Mutating a minibinder against a DUF1659 protein

The target is a DUF1659 domain-containing protein from Bacillaceae.

Target sequence: MANLEHKHAVLKLYFEGEVTEDGKMRTKSKSYRNLRANVTADQLETVAVSLSSFSDSVYIGAEKIETMQVI

Starting binder: QEEKKSKKEKRAEVLKELKRIIGKKSRFFRRDIVRAVKESESFKSLKREFKKLFKRYKKKYGKKASESLKDIYVQIALVFDLQ

Modelled complex:
Amino acid sequence: MANLEHKHAVLKLYFEGEVTEDGKMRTKSKSYRNLRANVTADQLETVAVSLSSFSDSVYIGAEKIETMQVI
Amino acid sequence: QEEKKSKKEKRAEVLKELKRIIGKKSRFFRRDIVRAVKESESFKSLKREFKKLFKRYKKKYGKKASESLKDIYVQIALVFDLQ
């Protein structure tokens, strides 16, 4: 029976960056590596919001980027 | 209906995981991080204590040191079971 196992994951936060002359908003990101397996969405949201509270930049959102090993 | 673990047991688990996370690379910050965890009874207080550390380290040691502390904060916050 095949299974998916956690290999590694990154929490990536996005913030507003500079607005260009043509009016487009650029984004900035910060990545936090080495997330353990089985981190819940609620835990990720809580941590991301807390990290955003330490920044003067406007927080846009967060992603979990996870790589799974097929075994 | 899981039994609620005592605050002492939960904190011991966080401190044990913290020692694994800190390792040799974070020895510079170890005492301050351990103190911040020991003094935190809730996620709100954990956030407050780490915010103080981020500001102090940025001022004393520069932005890079403060950012390194944020990497450690993420790992601690994810194991902190006081939401």

All structures and changes in binding described here are computational predictions, and none has been checked by experiment.

Trial 1. What does D71Q + Q75E do in the binder's fourth helix?

Result: The pair outperforms the starting design in silico and is kept. D71 only grazed the target, whereas Q71 lies against target Y32 and R33 and hydrogen-bonds to the R33 backbone. Position 75 gives up its hydrogen bonds to the target backbone but still touches N34. Glutamine's longer reach may explain the gain, though the two mutations are not tested separately.

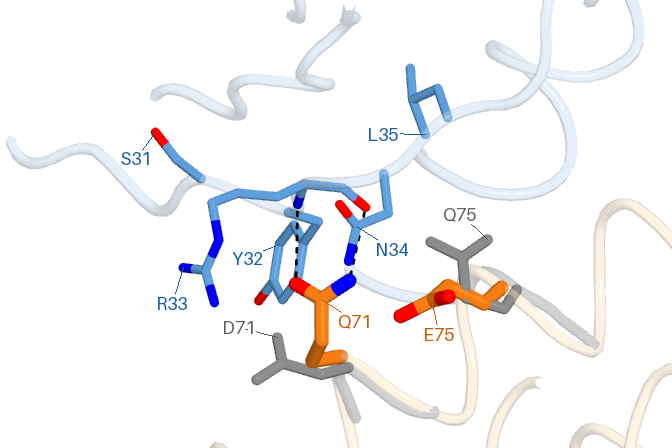
D71Q + Q75E near target Y32, R33 and N34, with old side chains gray, new ones orange and target residues blue. Only one of the repeated predictions is pictured each time, with dashes for its possible hydrogen bonds; the text follows the consensus of the predictions, so the two can differ.

Trial 2. How does Q71F compare at the same position?

Result: It is predicted to be strongly deleterious, so Q71 stays. Phenylalanine still meets target Y32 but loses both the packing and the hydrogen bond with R33. Its ring has no polar group to offer a backbone, which probably matters here.

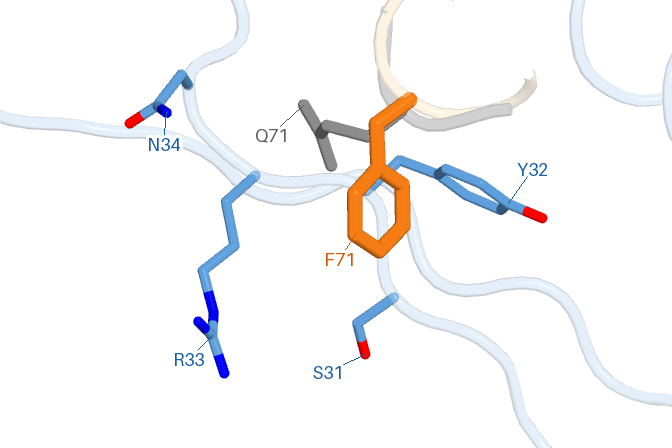
Q71F beside target S31, Y32, R33 and N34.

Trial 3. What about Y73F + E75D, both in helix 4?

Result: The modelled interface deteriorates, and neither is kept. F73 retains contact with target L51 and F54, but without a hydroxyl it can only rest against S50, where tyrosine made a hydrogen bond. The shorter D75 leaves target N34 and just brushes R33. Either loss could be responsible.

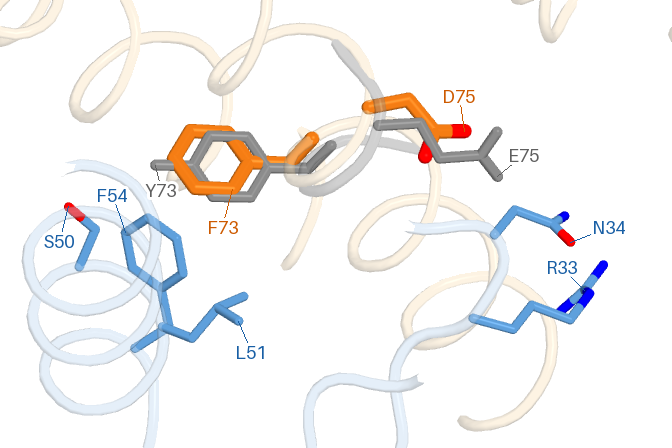
Y73F + E75D with target R33, N34, S50, L51 and F54.

Trial 4. What happens with K51Y in helix 3?

Result: The change is predicted to be neutral, and K51 remains. Both side chains lie against target F54, so lysine's hydrocarbon stem seems to serve about as well as a ring.

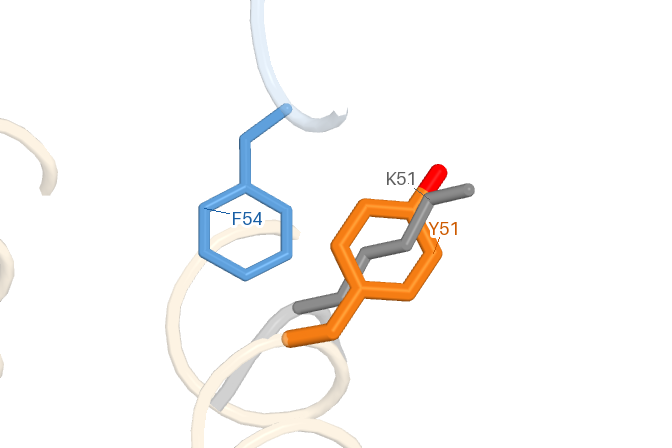
K51Y next to target F54.

Trial 5. How does Q71M fare in helix 4?

Result: It underperforms the best design so far in silico and is dropped. Methionine is flexible and close to glutamine in size, yet like phenylalanine it keeps target Y32 and loses R33. The two failures suggest that this position needs the amide's hydrogen bond as well as packing.

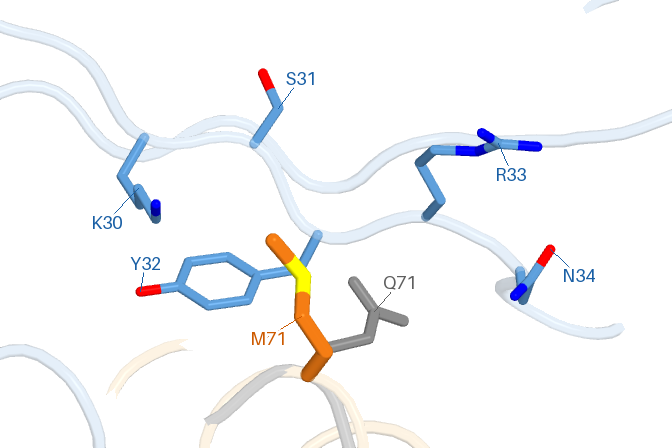
Q71M alongside target residues K30 to N34.

Trial 6. What comes of E75H + L78F, further along that helix?

Result: The pair is computed to be unfavorable and is set aside. H75 touches target N34 as glutamate did. F78 adds target L35 and L44 to leucine's contacts with V39, Q43 and V47, but loses a backbone hydrogen bond with R36. The wider hydrophobic contact brings no net gain, and either mutation could carry the cost.

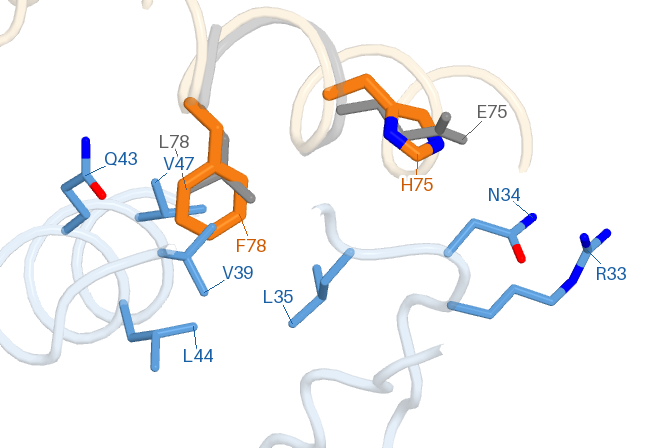
E75H + L78F among target N34, L35, V39, Q43, L44 and V47.

Trial 7. What is the effect of K51R + V74K + L78I, across helices 3 and 4?

Result: This design scores far below the best design so far and is discarded. It has no reliably modelled binding position, so its contacts are unknown. V74 sat among target Y32, V47 and L51, a hydrophobic patch where a charged lysine would probably fit poorly, but the other two mutations may contribute.

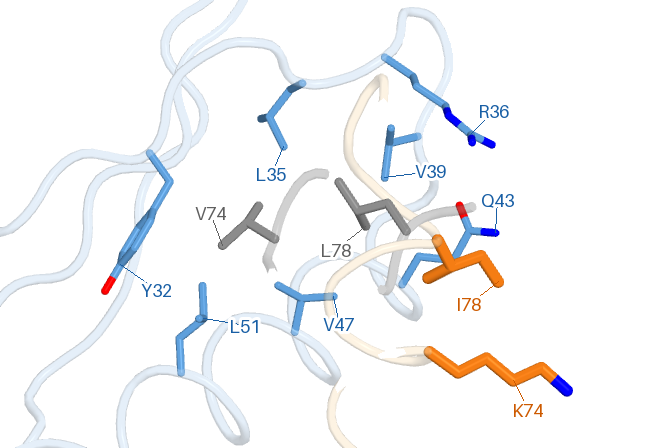
V74K and L78I with target Y32, V39, Q43, V47 and L51.

Trial 8. How does helix 4 take E67I + Q71I + E75R?

Result: The combination is predicted to be highly deleterious and is not kept. Again the binder cannot be placed with confidence. Isoleucine can form neither E67's salt bridge to target K30 nor Q71's hydrogen bond, and R75 brings a positive charge to the neighborhood of target R33. Any of these might be the cause.

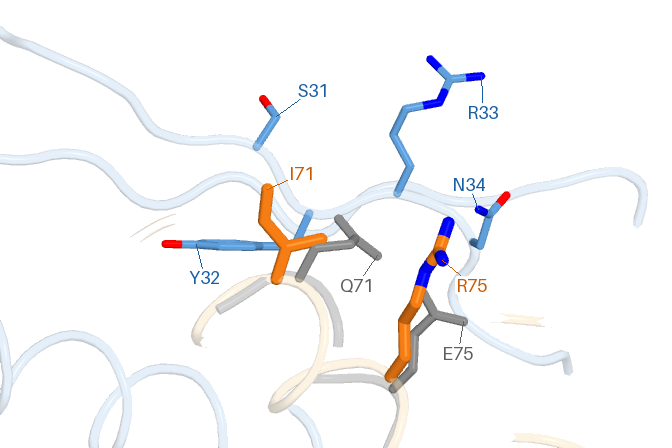
Q71I and E75R by target S31, Y32, R33 and N34.

Trial 9. What do A77I + L78Y + L82F do near the binder's C-terminus?

Result: They underperform in silico, and all three are dropped. I77 makes fuller contact with target V47, while Y78 leaves V47 and hydrogen-bonds with R36 and Q43. F82 loses leucine's contact with Q43. Elsewhere, binder E67 gains a hydrogen bond to target Y32, but Y73 loses target F54 and V74 loses target L51. The bulkier side chains may be shifting the helix off the hydrophobic patch.

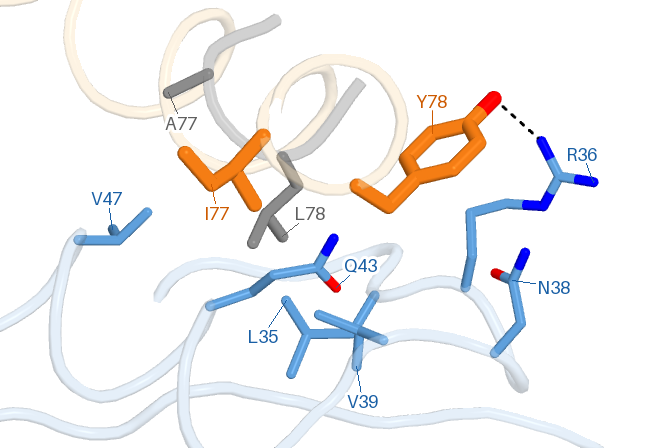
A77I and L78Y near target R36, V39, Q43 and V47.

Trial 10. What happens with S45D in helix 3?

Result: It is computed to be favorable and joins the best design so far. Neither serine nor aspartate has a lasting contact with the target, so the contacts do not explain the gain.

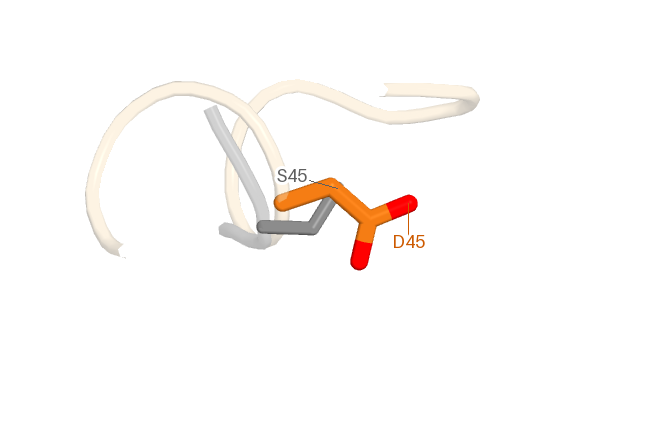
S45D, with no target residue close enough to draw.

Trial 11. How does V74A fare in the middle of helix 4?

Result: The modelled interface gets worse, so valine stays. Alanine still touches target Y32 but no longer reaches V47 or L51. New contacts elsewhere, including a hydrogen bond from binder K47 to target S53, do not compensate. This single mutation suggests that the patch needs more hydrophobic bulk than a methyl group provides.

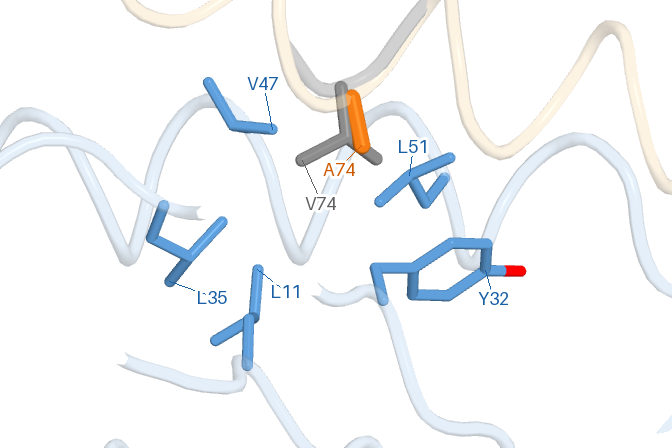
V74A facing target Y32, L35, V47 and L51.

Trial 12. What does F54Y + K70L + D81L do across helices 3 and 4?

Result: The trio scores above the best design so far and is carried forward. Binder Y54 meets target F54 as before. K70 touched only target L51, whereas L70 also reaches Y32 and F54. L81, replacing an aspartate with no lasting contact, rests against target Q43 and T46 and makes a backbone hydrogen bond with Q43.

Elsewhere, binder K51 gains a hydrogen bond to the target S53 backbone. Target R36 loses its bond with L78 and forms a salt bridge with binder E17, though it also nears the like-charged R20. The added leucine packing is a plausible source of the gain, but no mutation is isolated.

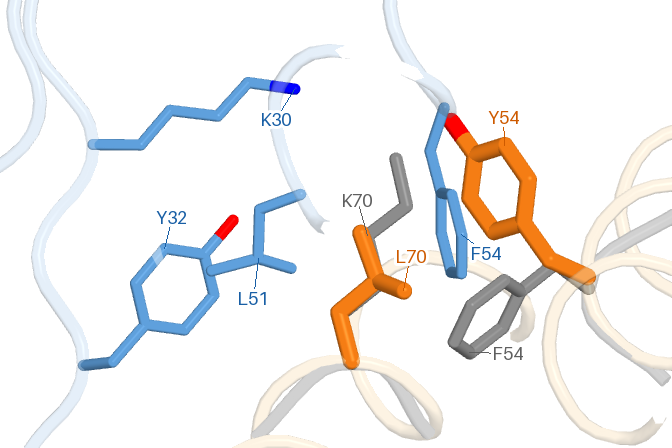
F54Y and K70L around target K30, Y32, L51 and F54.

Trial 13. What about R56K in helix 3?

Result: The design scores about the same, and R56 is retained. The swap preserves the positive charge, and neither side chain engages the target consistently.

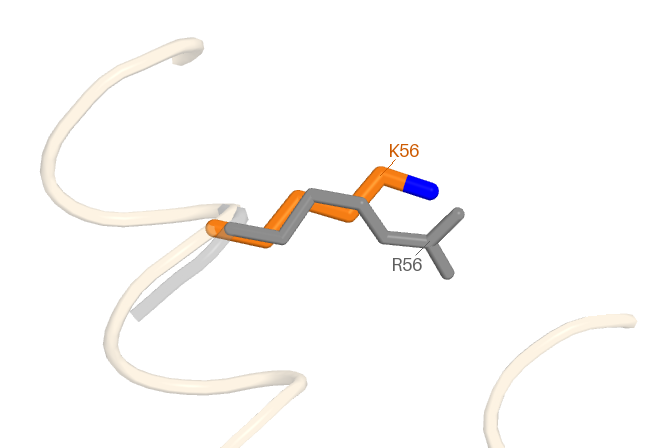
R56K, with no target residue within drawing distance.

Trial 14. What is the effect of S66A + L82A in helix 4?

Result: The pair is predicted to be neutral and is not adopted. Position 66 stays clear of the target. L82 lay against target R36 and Q43, while alanine only skims Q43. R36 also parts from binder E17 and R20, losing an attraction and a repulsion together. These peripheral contacts appear to have little net value.

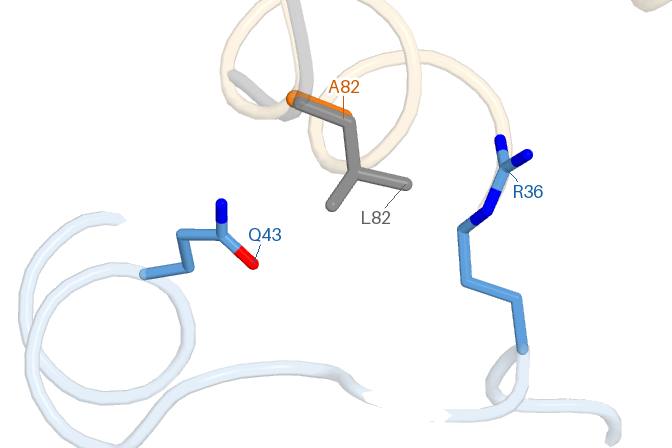
L82A near target R36 and Q43.

Trial 15. How does K5L fare in the binder's N-terminal loop?

Result: It makes no appreciable difference in silico, so K5 stays. Neither residue holds a contact with the target. Target R36 trades its salt bridge with binder E17 for one with E13 and moves away from R20, suggesting that it has no strongly preferred partner.

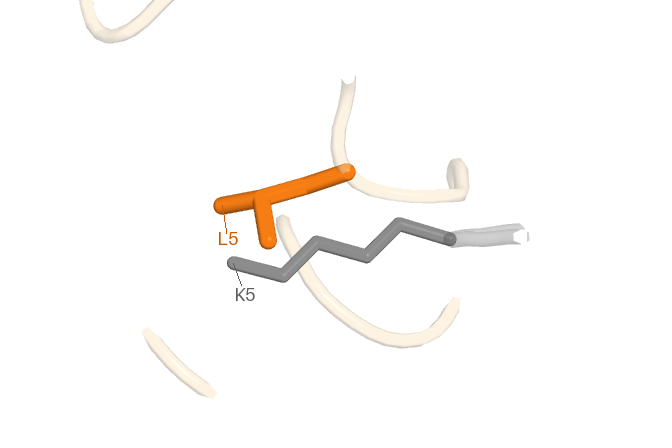
K5L, with the old binder laid onto the new pose and no target residue close enough to draw.

Trial 16. What happens with L70K + Q71D + E75Q, which restores three starting residues in helix 4?

Result: The modelled interface deteriorates sharply, and the reversions are discarded. K70 keeps target L51 but loses Y32 and F54. D71 forms a salt bridge with target K30 and a hydrogen bond with Y32, yet gives up the R33 backbone. Q75 slips off target N34. The new polar contacts apparently cannot replace what is lost, though the cost cannot be assigned to one position.

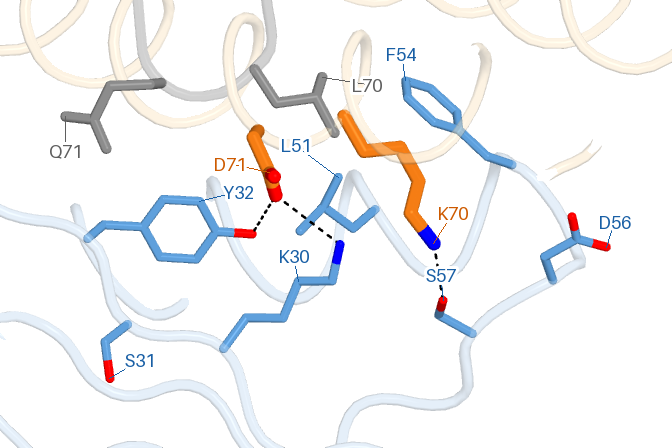
L70K and Q71D with target K30, S31, Y32, L51 and F54.

The best design overall comes from trial 12 and carries S45D + F54Y + K70L + D71Q + Q75E + D81L. It far outperforms the starting binder in silico, with a confidently predicted interface.

Final binder: QEEKKSKKEKRAEVLKELKRIIGKKSRFFRRDIVRAVKESESFKDLKREFKKLYKRYKKKYGKKASESLLQIYVEIALVFLLQ

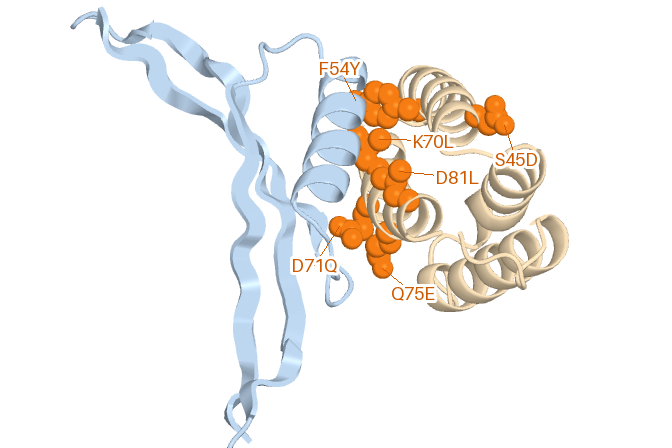
The final complex, with the target pale blue, the binder pale orange and side chains that differ from the start as orange spheres.

The predictions favor a binder whose fourth helix covers the target's hydrophobic patch at Y32, V47, L51 and F54, with helix 3 helping around S50 and F54. The clearest preferences, each backed by single mutations, are for valine over alanine at binder position 74 and for glutamine at 71, where it can hydrogen-bond to the target R33 backbone. Aspartate at 45 is also favored, for reasons the contacts do not reveal.

Evidence from combined mutations supports leucines at binder positions 70, 78 and 81, tyrosine at 73 to bond with target S50, and glutamates at 67 and 75 beside target K30 and N34. Binder positions 5, 51, 56, 66 and 82 tolerate the substitutions in the neutral trials. The predictions argue against a nonpolar side chain at 71 or a smaller one at 74 and, less certainly, against a charge at 74 or an aromatic ring at 78.